Side-chain edits in a minibinder for a Flavobacteriaceae lipoprotein

The binder covered a stretch of β-sheet and its bordering loops on a probable lipoprotein from Flavobacteriaceae. This surface offered valine, methionine and phenylalanine side chains, with polar groups alongside. All structures and changes in binding described here were calculated, not measured.

Target sequence: MNRTIKYTSLFIFLLTLLCSCGEKLTLEQQIVKDISSIKRIKDCNNVPKEAKISNVTFGNLNPTPGTNMYVIAVEYDYTVLEKTTHVKNSYVYFKHGESYDFSKVVGGCDK

Starting binder, 81 residues: SAKARRLEELERQYRRLRRRRRRREGAPSLFAGILTPAEEQFLDSLLLAPGGGWWSEDVTEDELEAAARLLRRLRRALAAQ

Folding the sequences together gives this model.
Amino acid sequence: MNRTIKYTSLFIFLLTLLCSCGEKLTLEQQIVKDISSIKRIKDCNNVPKEAKISNVTFGNLNPTPGTNMYVIAVEYDYTVLEKTTHVKNSYVYFKHGESYDFSKVVGGCDK
Amino acid sequence: SAKARRLEELERQYRRLRRRRRRREGAPSLFAGILTPAEEQFLDSLLLAPGGGWWSEDVTEDELEAAARLLRRLRRALAAQ
Repeated sequence: MNRTIKYTSLFIFLLTLLCSCGEKLTLEQQIVKDISSIKRIKDCNNVPKEAKISNVTFGNLNPTPGTNMYVIAVEYDYTVLEKTTHVKNSYVYFKHGESYDFSKVVGGCDK
Repeated sequence: SAKARRLEELERQYRRLRRRRRRREGAPSLFAGILTPAEEQFLDSLLLAPGGGWWSEDVTEDELEAAARLLRRLRRALAAQ
């Protein structure tokens, strides 16, 4: 019984991963992925590699009118060794087809 | 380069608009009501950053086009006032 439950849970988890691989991310989902994974964003915000990111919130998600550009204010926390730091920054994204592509962090650290 | 000349032109236009604009009392940004604070921050970082923004080969064509469109929106809105 317990071994069957363990394999079923692993199988369900793997099926969930397969289903997610072919779907387009929303802008919010793309930002959460990128702040956790893109080295240039982490370096720009002084977020260590080992940090746990939490409490992500977003400002206005609408594009700049007449453009495919999204300049999105984002706030989040990161925690290392029980010390939590708050990050507040804005990120530039461009919509190309059905995807949102990270461009830069506002404030010049990408320069 | 053509990109660098384009950036210099956009910077000149933006600085001119900023000089003509007076910050309104209680407004969150210089161009409140026309640009969001984040959009204004984008233009500031792209066009006004000392030593970095307008010389950078990292500026993309998408960013240049977006900046140009924002500046056109500013010019149109300010001319209508």

At the outset, the binder's second helix lay against target M69, V71, V92 and V106. Its third helix reached target F94, H96, S103, K104 and the loop from T64 to T67. Each mutant was made from, and compared with, the best design so far.

1. The first mutant changed A to K at position 38, in the second helix, where the alanine rested on target V71. The edit was predicted to weaken binding greatly, and no reliable binding mode emerged. A long, charged lysine probably fitted poorly where a methyl group had met a nonpolar surface.

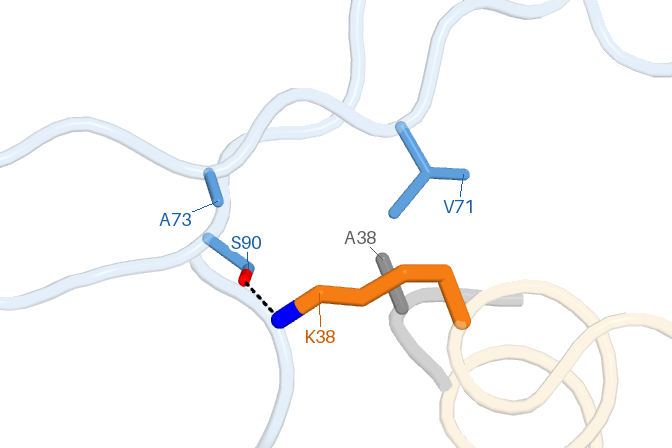
A to K at position 38 near target V71, A73 and S90, with the old side chain gray, the new one orange and target residues blue. Only one of the repeated predictions is pictured each time, with dashes for its possible hydrogen bonds; only those that persist from model to model count as bonds in the text.

2. Two edits came together: Q to N at position 41 and E to Q at position 63. Binder Q41 had touched target V106, while E63, in the third helix, lay against target F94 and K104, hydrogen-bonded to S103 and formed a salt bridge with K104. The calculation strongly disfavored the pair and could not place the binder with confidence. Shorter reach at 41 or lost charge at 63 could have been responsible.

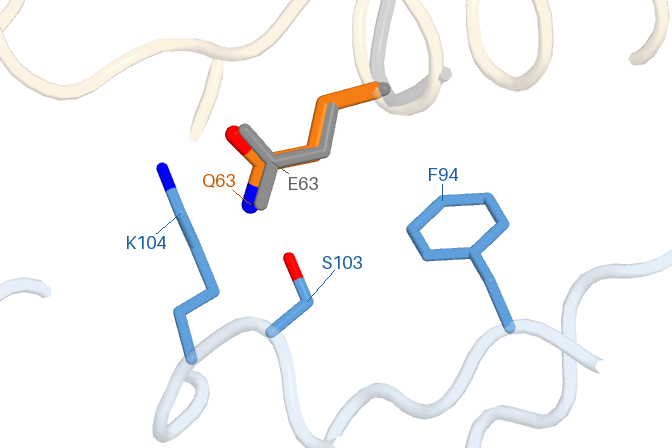
E to Q at position 63, overlaid on the earlier pose, with target F94, S103 and K104.

3. This mutant combined F to V at position 42 with D to H at position 58. The phenylalanine had spanned target M69, V71 and V92; the aspartate, in a loop, had no lasting contact. Predicted binding weakened sharply, leaving no dependable model of the complex. Valine may have been too small to cover the hydrophobic patch, although the histidine could also have contributed.

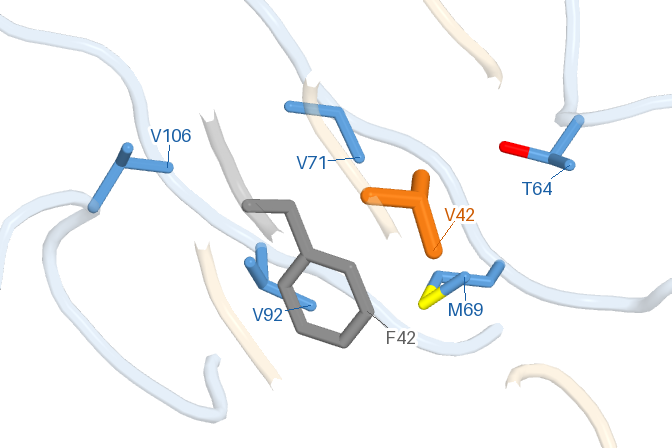
F to V at position 42, with target M69, V71 and V92.

4. E to R at position 63 was paired with R to N at position 73, replacing the partner of target K104 and a third-helix residue that touched target P65. The mutant was heavily disfavored by the calculation, and its placement was uncertain. Arginine beside K104 would turn an attraction into a repulsion, a plausible cause that could not be separated from the edit at 73.

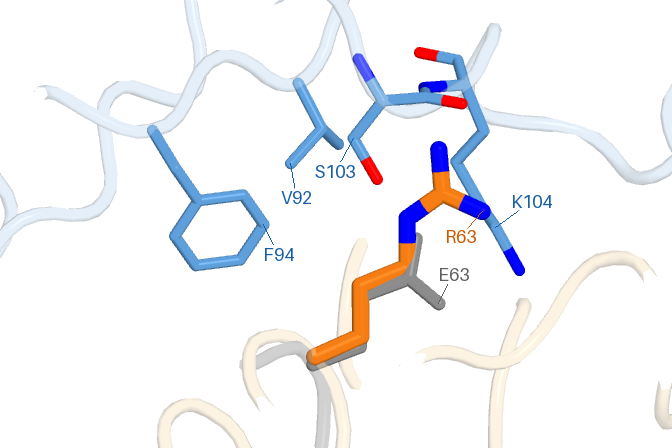
E to R at position 63, overlaid on the earlier pose, with target F94, S103 and K104.

5. The edits were D to W at position 62 and A to Q at position 66, both in the third helix. The aspartate had touched target F94 and hydrogen-bonded to H96, and the alanine had met target M69 and F94. Together they were predicted to weaken binding, and no trustworthy pose was found. Either larger side chain might have crowded the sheet, and the carboxylate that could pair with H96 was gone.

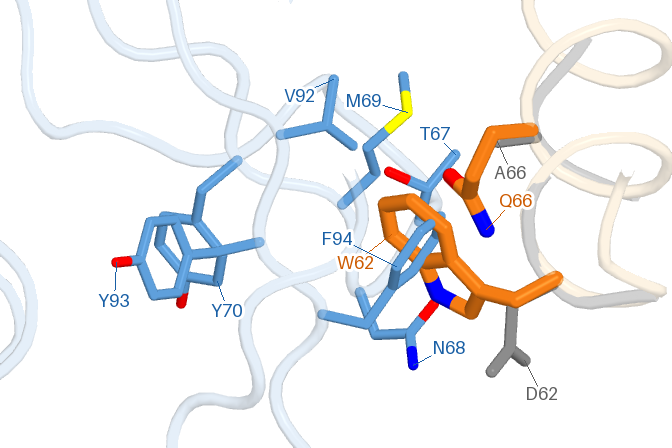
D to W at position 62 and A to Q at position 66, overlaid on the earlier pose, with target T67, M69 and F94.

6. In the loop between the second and third helices, W to Y at position 54 accompanied S to V at position 56. Neither original residue had a persistent contact with the target. The calculation favored this mutant, which became the best design so far. The new residues showed no persistent contact in this comparison either, so the interface did not explain the gain; a change in loop shape was one possibility.

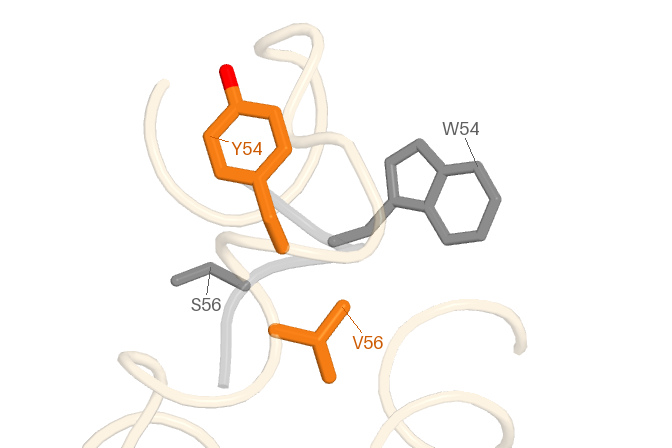
W to Y at position 54 and S to V at position 56, with the old binder overlaid on the new pose and no target residue near enough to draw.

7. The same loop received W to P at position 55, where the tryptophan had no regular partner on the target. This edit was predicted to strengthen binding and was carried forward. The proline also lacked a partner. Because its ring restricts the backbone, it may have held the loop in a useful conformation.

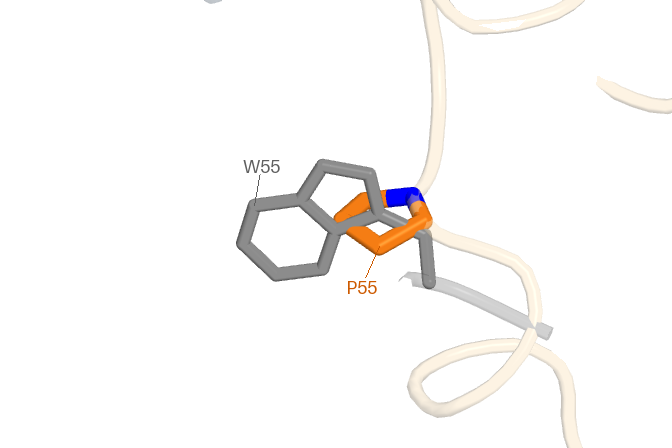
W to P at position 55, with no target residue near enough to draw.

8. E to I at position 63 was combined with R to E at position 69. Binder E63 still bonded to target S103 and K104, and R69, in the third helix, lay on target T67. A large weakening of binding was predicted, with no well-defined pose. Isoleucine could supply neither polar bond, though the charge reversal at 69 might have added to the loss.

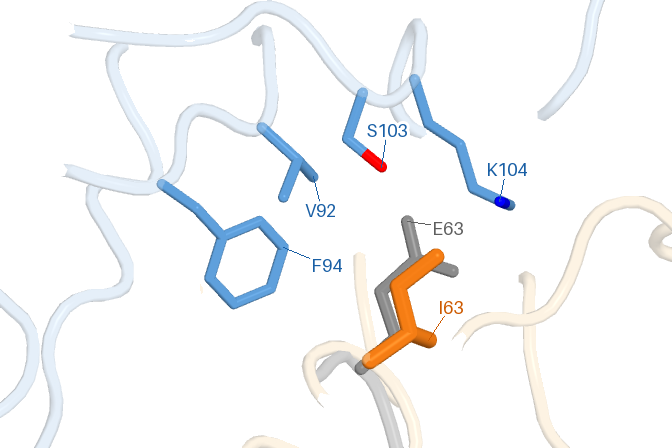
E to I at position 63, overlaid on the earlier pose, with target F94, S103 and K104.

9. L to I at position 71 altered a third-helix residue with no sustained target contact. Predicted binding was essentially unchanged, and the edit was not kept. The isoleucine likewise stayed clear of the target, although binder R69 gained a contact with target G66. Exchanging similar hydrophobic residues away from the interface apparently mattered little.

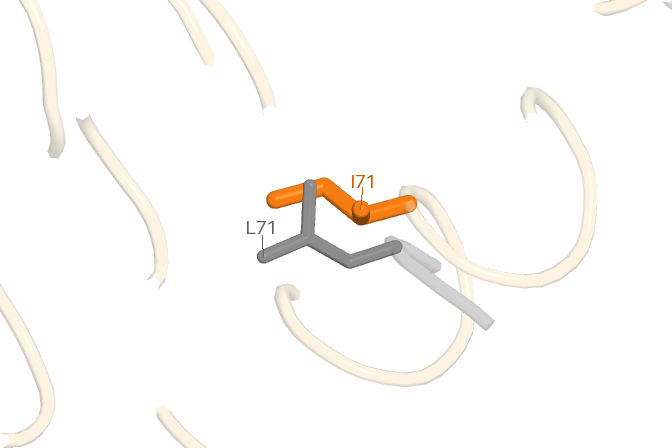
L to I at position 71, with no target residue near enough to draw.

10. The single edit was D to W at position 58, a loop residue whose backbone now hydrogen-bonded to target K104. It was strongly disfavored by the calculation, which gave no credible arrangement of the two proteins. Tryptophan has the same backbone groups, so its ring or the missing negative charge may have disturbed the loop. Either idea also fitted the histidine in mutant 3.

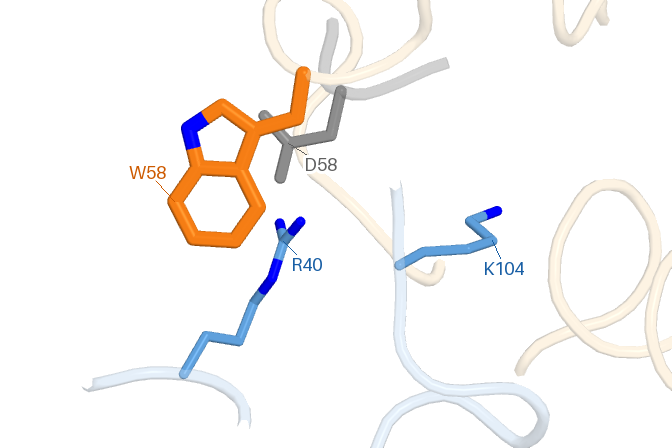
D to W at position 58, with target R40 and K104.

11. This mutant carried E to K at position 11, in the first helix, and S to A at position 45, in the second. The glutamate had no stable target contact; the serine touched target G107 and hydrogen-bonded to its backbone. The pair was predicted to strengthen binding, and both edits were retained. Binder K11 remained out of contact, while A45 settled against target V106. Binder Q41 and R69 gained contacts with target G107 and G66, respectively, and Y54 lost a hydrogen bond it had by then formed to the backbone of target V105. A methyl group may have suited V106 better than a hydroxyl, but neither edit was tested alone.

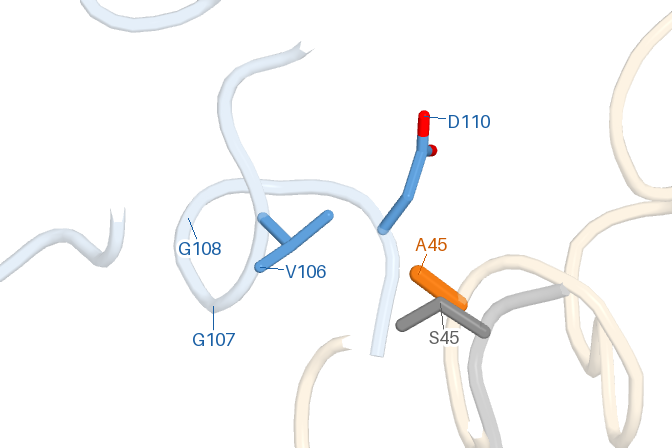
S to A at position 45, with target V106, G107 and D110.

12. D to Y at position 62 replaced the aspartate that touched target F94 and hydrogen-bonded to H96. The calculation disfavored it. The tyrosine lay against target N68, F94 and H96 but did not keep the hydrogen bond. Broader contact seemed a poor substitute for that polar interaction, a reading consistent with the tryptophan in mutant 5.

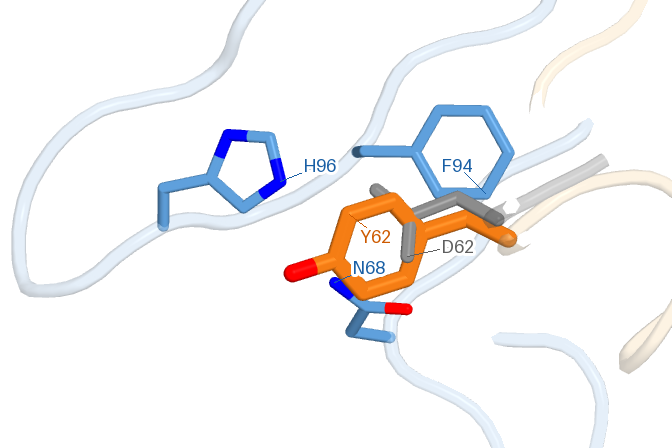
D to Y at position 62, with target N68, F94 and H96.

13. D to M at position 44 was joined by R to A at position 69. The aspartate, in the second helix, had only grazed target K111; the arginine lay on target G66 and T67 and hydrogen-bonded to the G66 backbone. The calculation found little difference, and neither edit was adopted. Binder M44 had no consistent contact, and A69 just brushed T67. Binder A66 gained a contact with target F94, while P50 lost one with K111. The arginine's hydrogen bond appeared dispensable, unless other changes offset its loss.

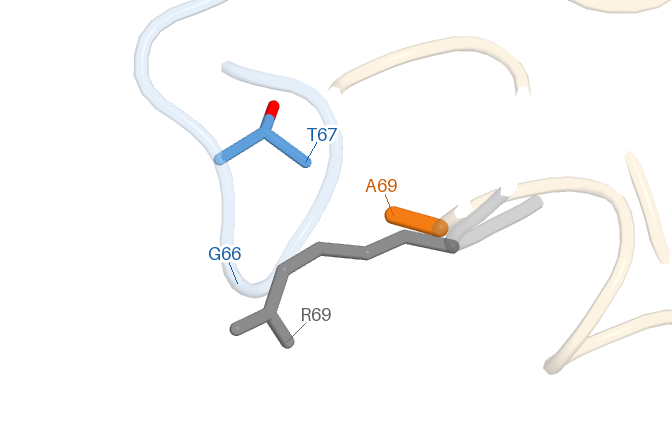
R to A at position 69, with target G66 and T67.

14. F to M at position 42 exchanged the ring that covered target M69, V71 and V92 for a flexible chain. The edit was predicted to weaken binding. Methionine reached the same residues, but contacts shifted elsewhere: binder E39, L46 and A66 gained target V71, K104 and F94, while P50, R69 and L70 lost K111, G66 and T64, respectively. A broad, rigid ring probably filled this patch better than methionine or the earlier valine.

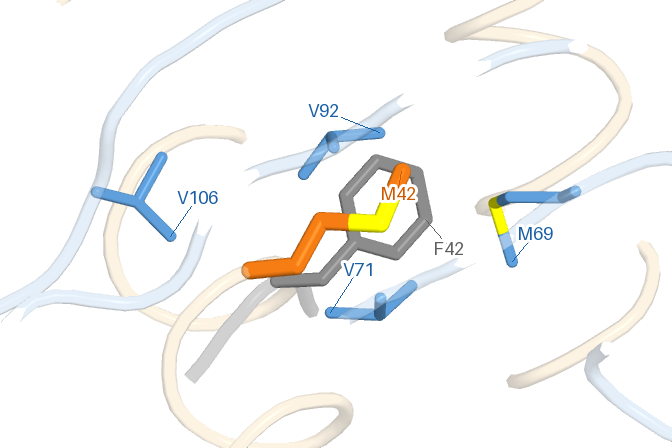
F to M at position 42, with target M69, V71, V92 and V106.

15. E to M at position 63 was made alone, at the residue that touched target F94 and bonded to S103 and K104. Binding was predicted to weaken greatly, and the binder's position became uncertain. Methionine has similar reach but no charge. Like the glutamine, arginine and isoleucine tried here, it lacked a carboxylate, which pointed to the salt bridge and its neighboring hydrogen bond as the likely requirement.

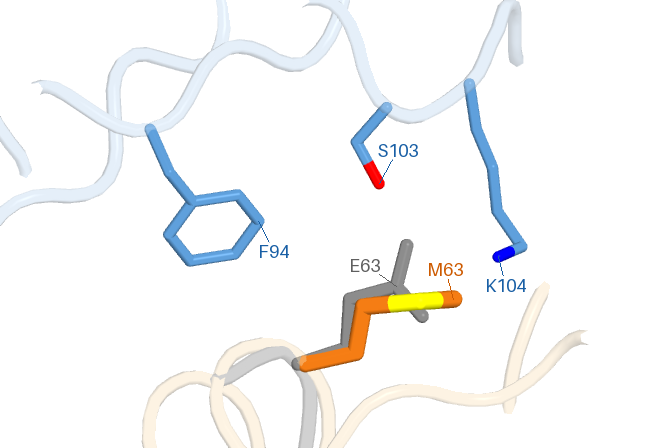
E to M at position 63, overlaid on the earlier pose, with target F94, S103 and K104.

16. G to N at position 51 came with R to V at position 69. The loop glycine had no enduring contact, and the arginine engaged target G66 and T67. This mutant was favored by the calculation, and both edits were kept. Binder N51 hydrogen-bonded to the backbone of target D110, lay against K111 and formed a backbone-to-backbone hydrogen bond with it. Binder V69 kept the contact with target T67, A66 gained one there, and P50 lost its contact with K111. The new bonds may have anchored the loop, but the valine's share of the gain was unknown.

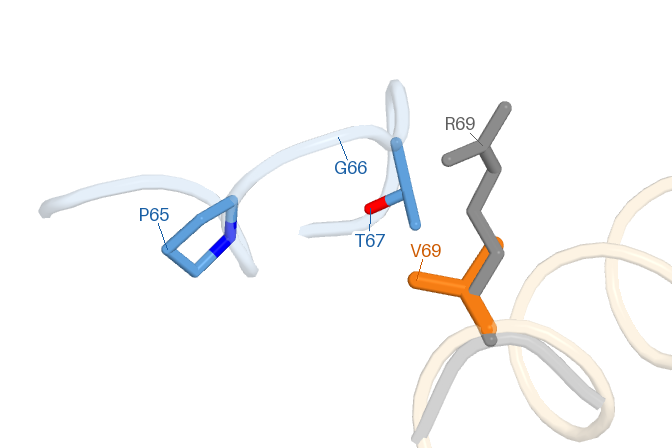
R to V at position 69, with target P65, G66 and T67.

Mutant 16 was the best design overall. It carried the edits of mutants 6, 7, 11 and 16, had a confidently modelled interface, and was predicted to bind much more strongly than the starting design.

Final binder: SAKARRLEELKRQYRRLRRRRRRREGAPSLFAGILTPAEEQFLDALLLAPNGGYPVEDVTEDELEAAAVLLRRLRRALAAQ

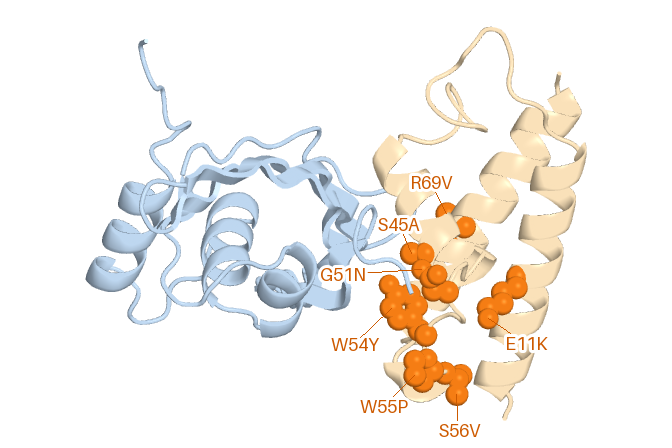
The final complex, with the target pale blue, the binder pale orange and side chains that differ from the start as orange spheres.

For this target, the predictions favored a hydrophobic center flanked by acidic side chains. Binder position 42 was best served by phenylalanine over the patch around target M69 and V92, and position 38 by a small residue against V71. Glutamate at 63, bonded to target S103 and K104, and aspartate at 62, bonded to H96, outperformed every replacement tried. Aspartate was also preferred at 58, whose backbone met K104.

Around this center, the favored design placed alanine at 45 against target V106 and D110, asparagine at 51 beside the D110 and K111 backbone, and valine at 69 on T67, although each arrived with another edit. Its loop held proline at 55, favored on its own, and tyrosine at 54, which finally lay against target K104 and K111. The calculations argued against lysine at 38, smaller or more flexible residues at 42, aromatic rings at 58 or 62, and above all the loss of the negative charge at 63.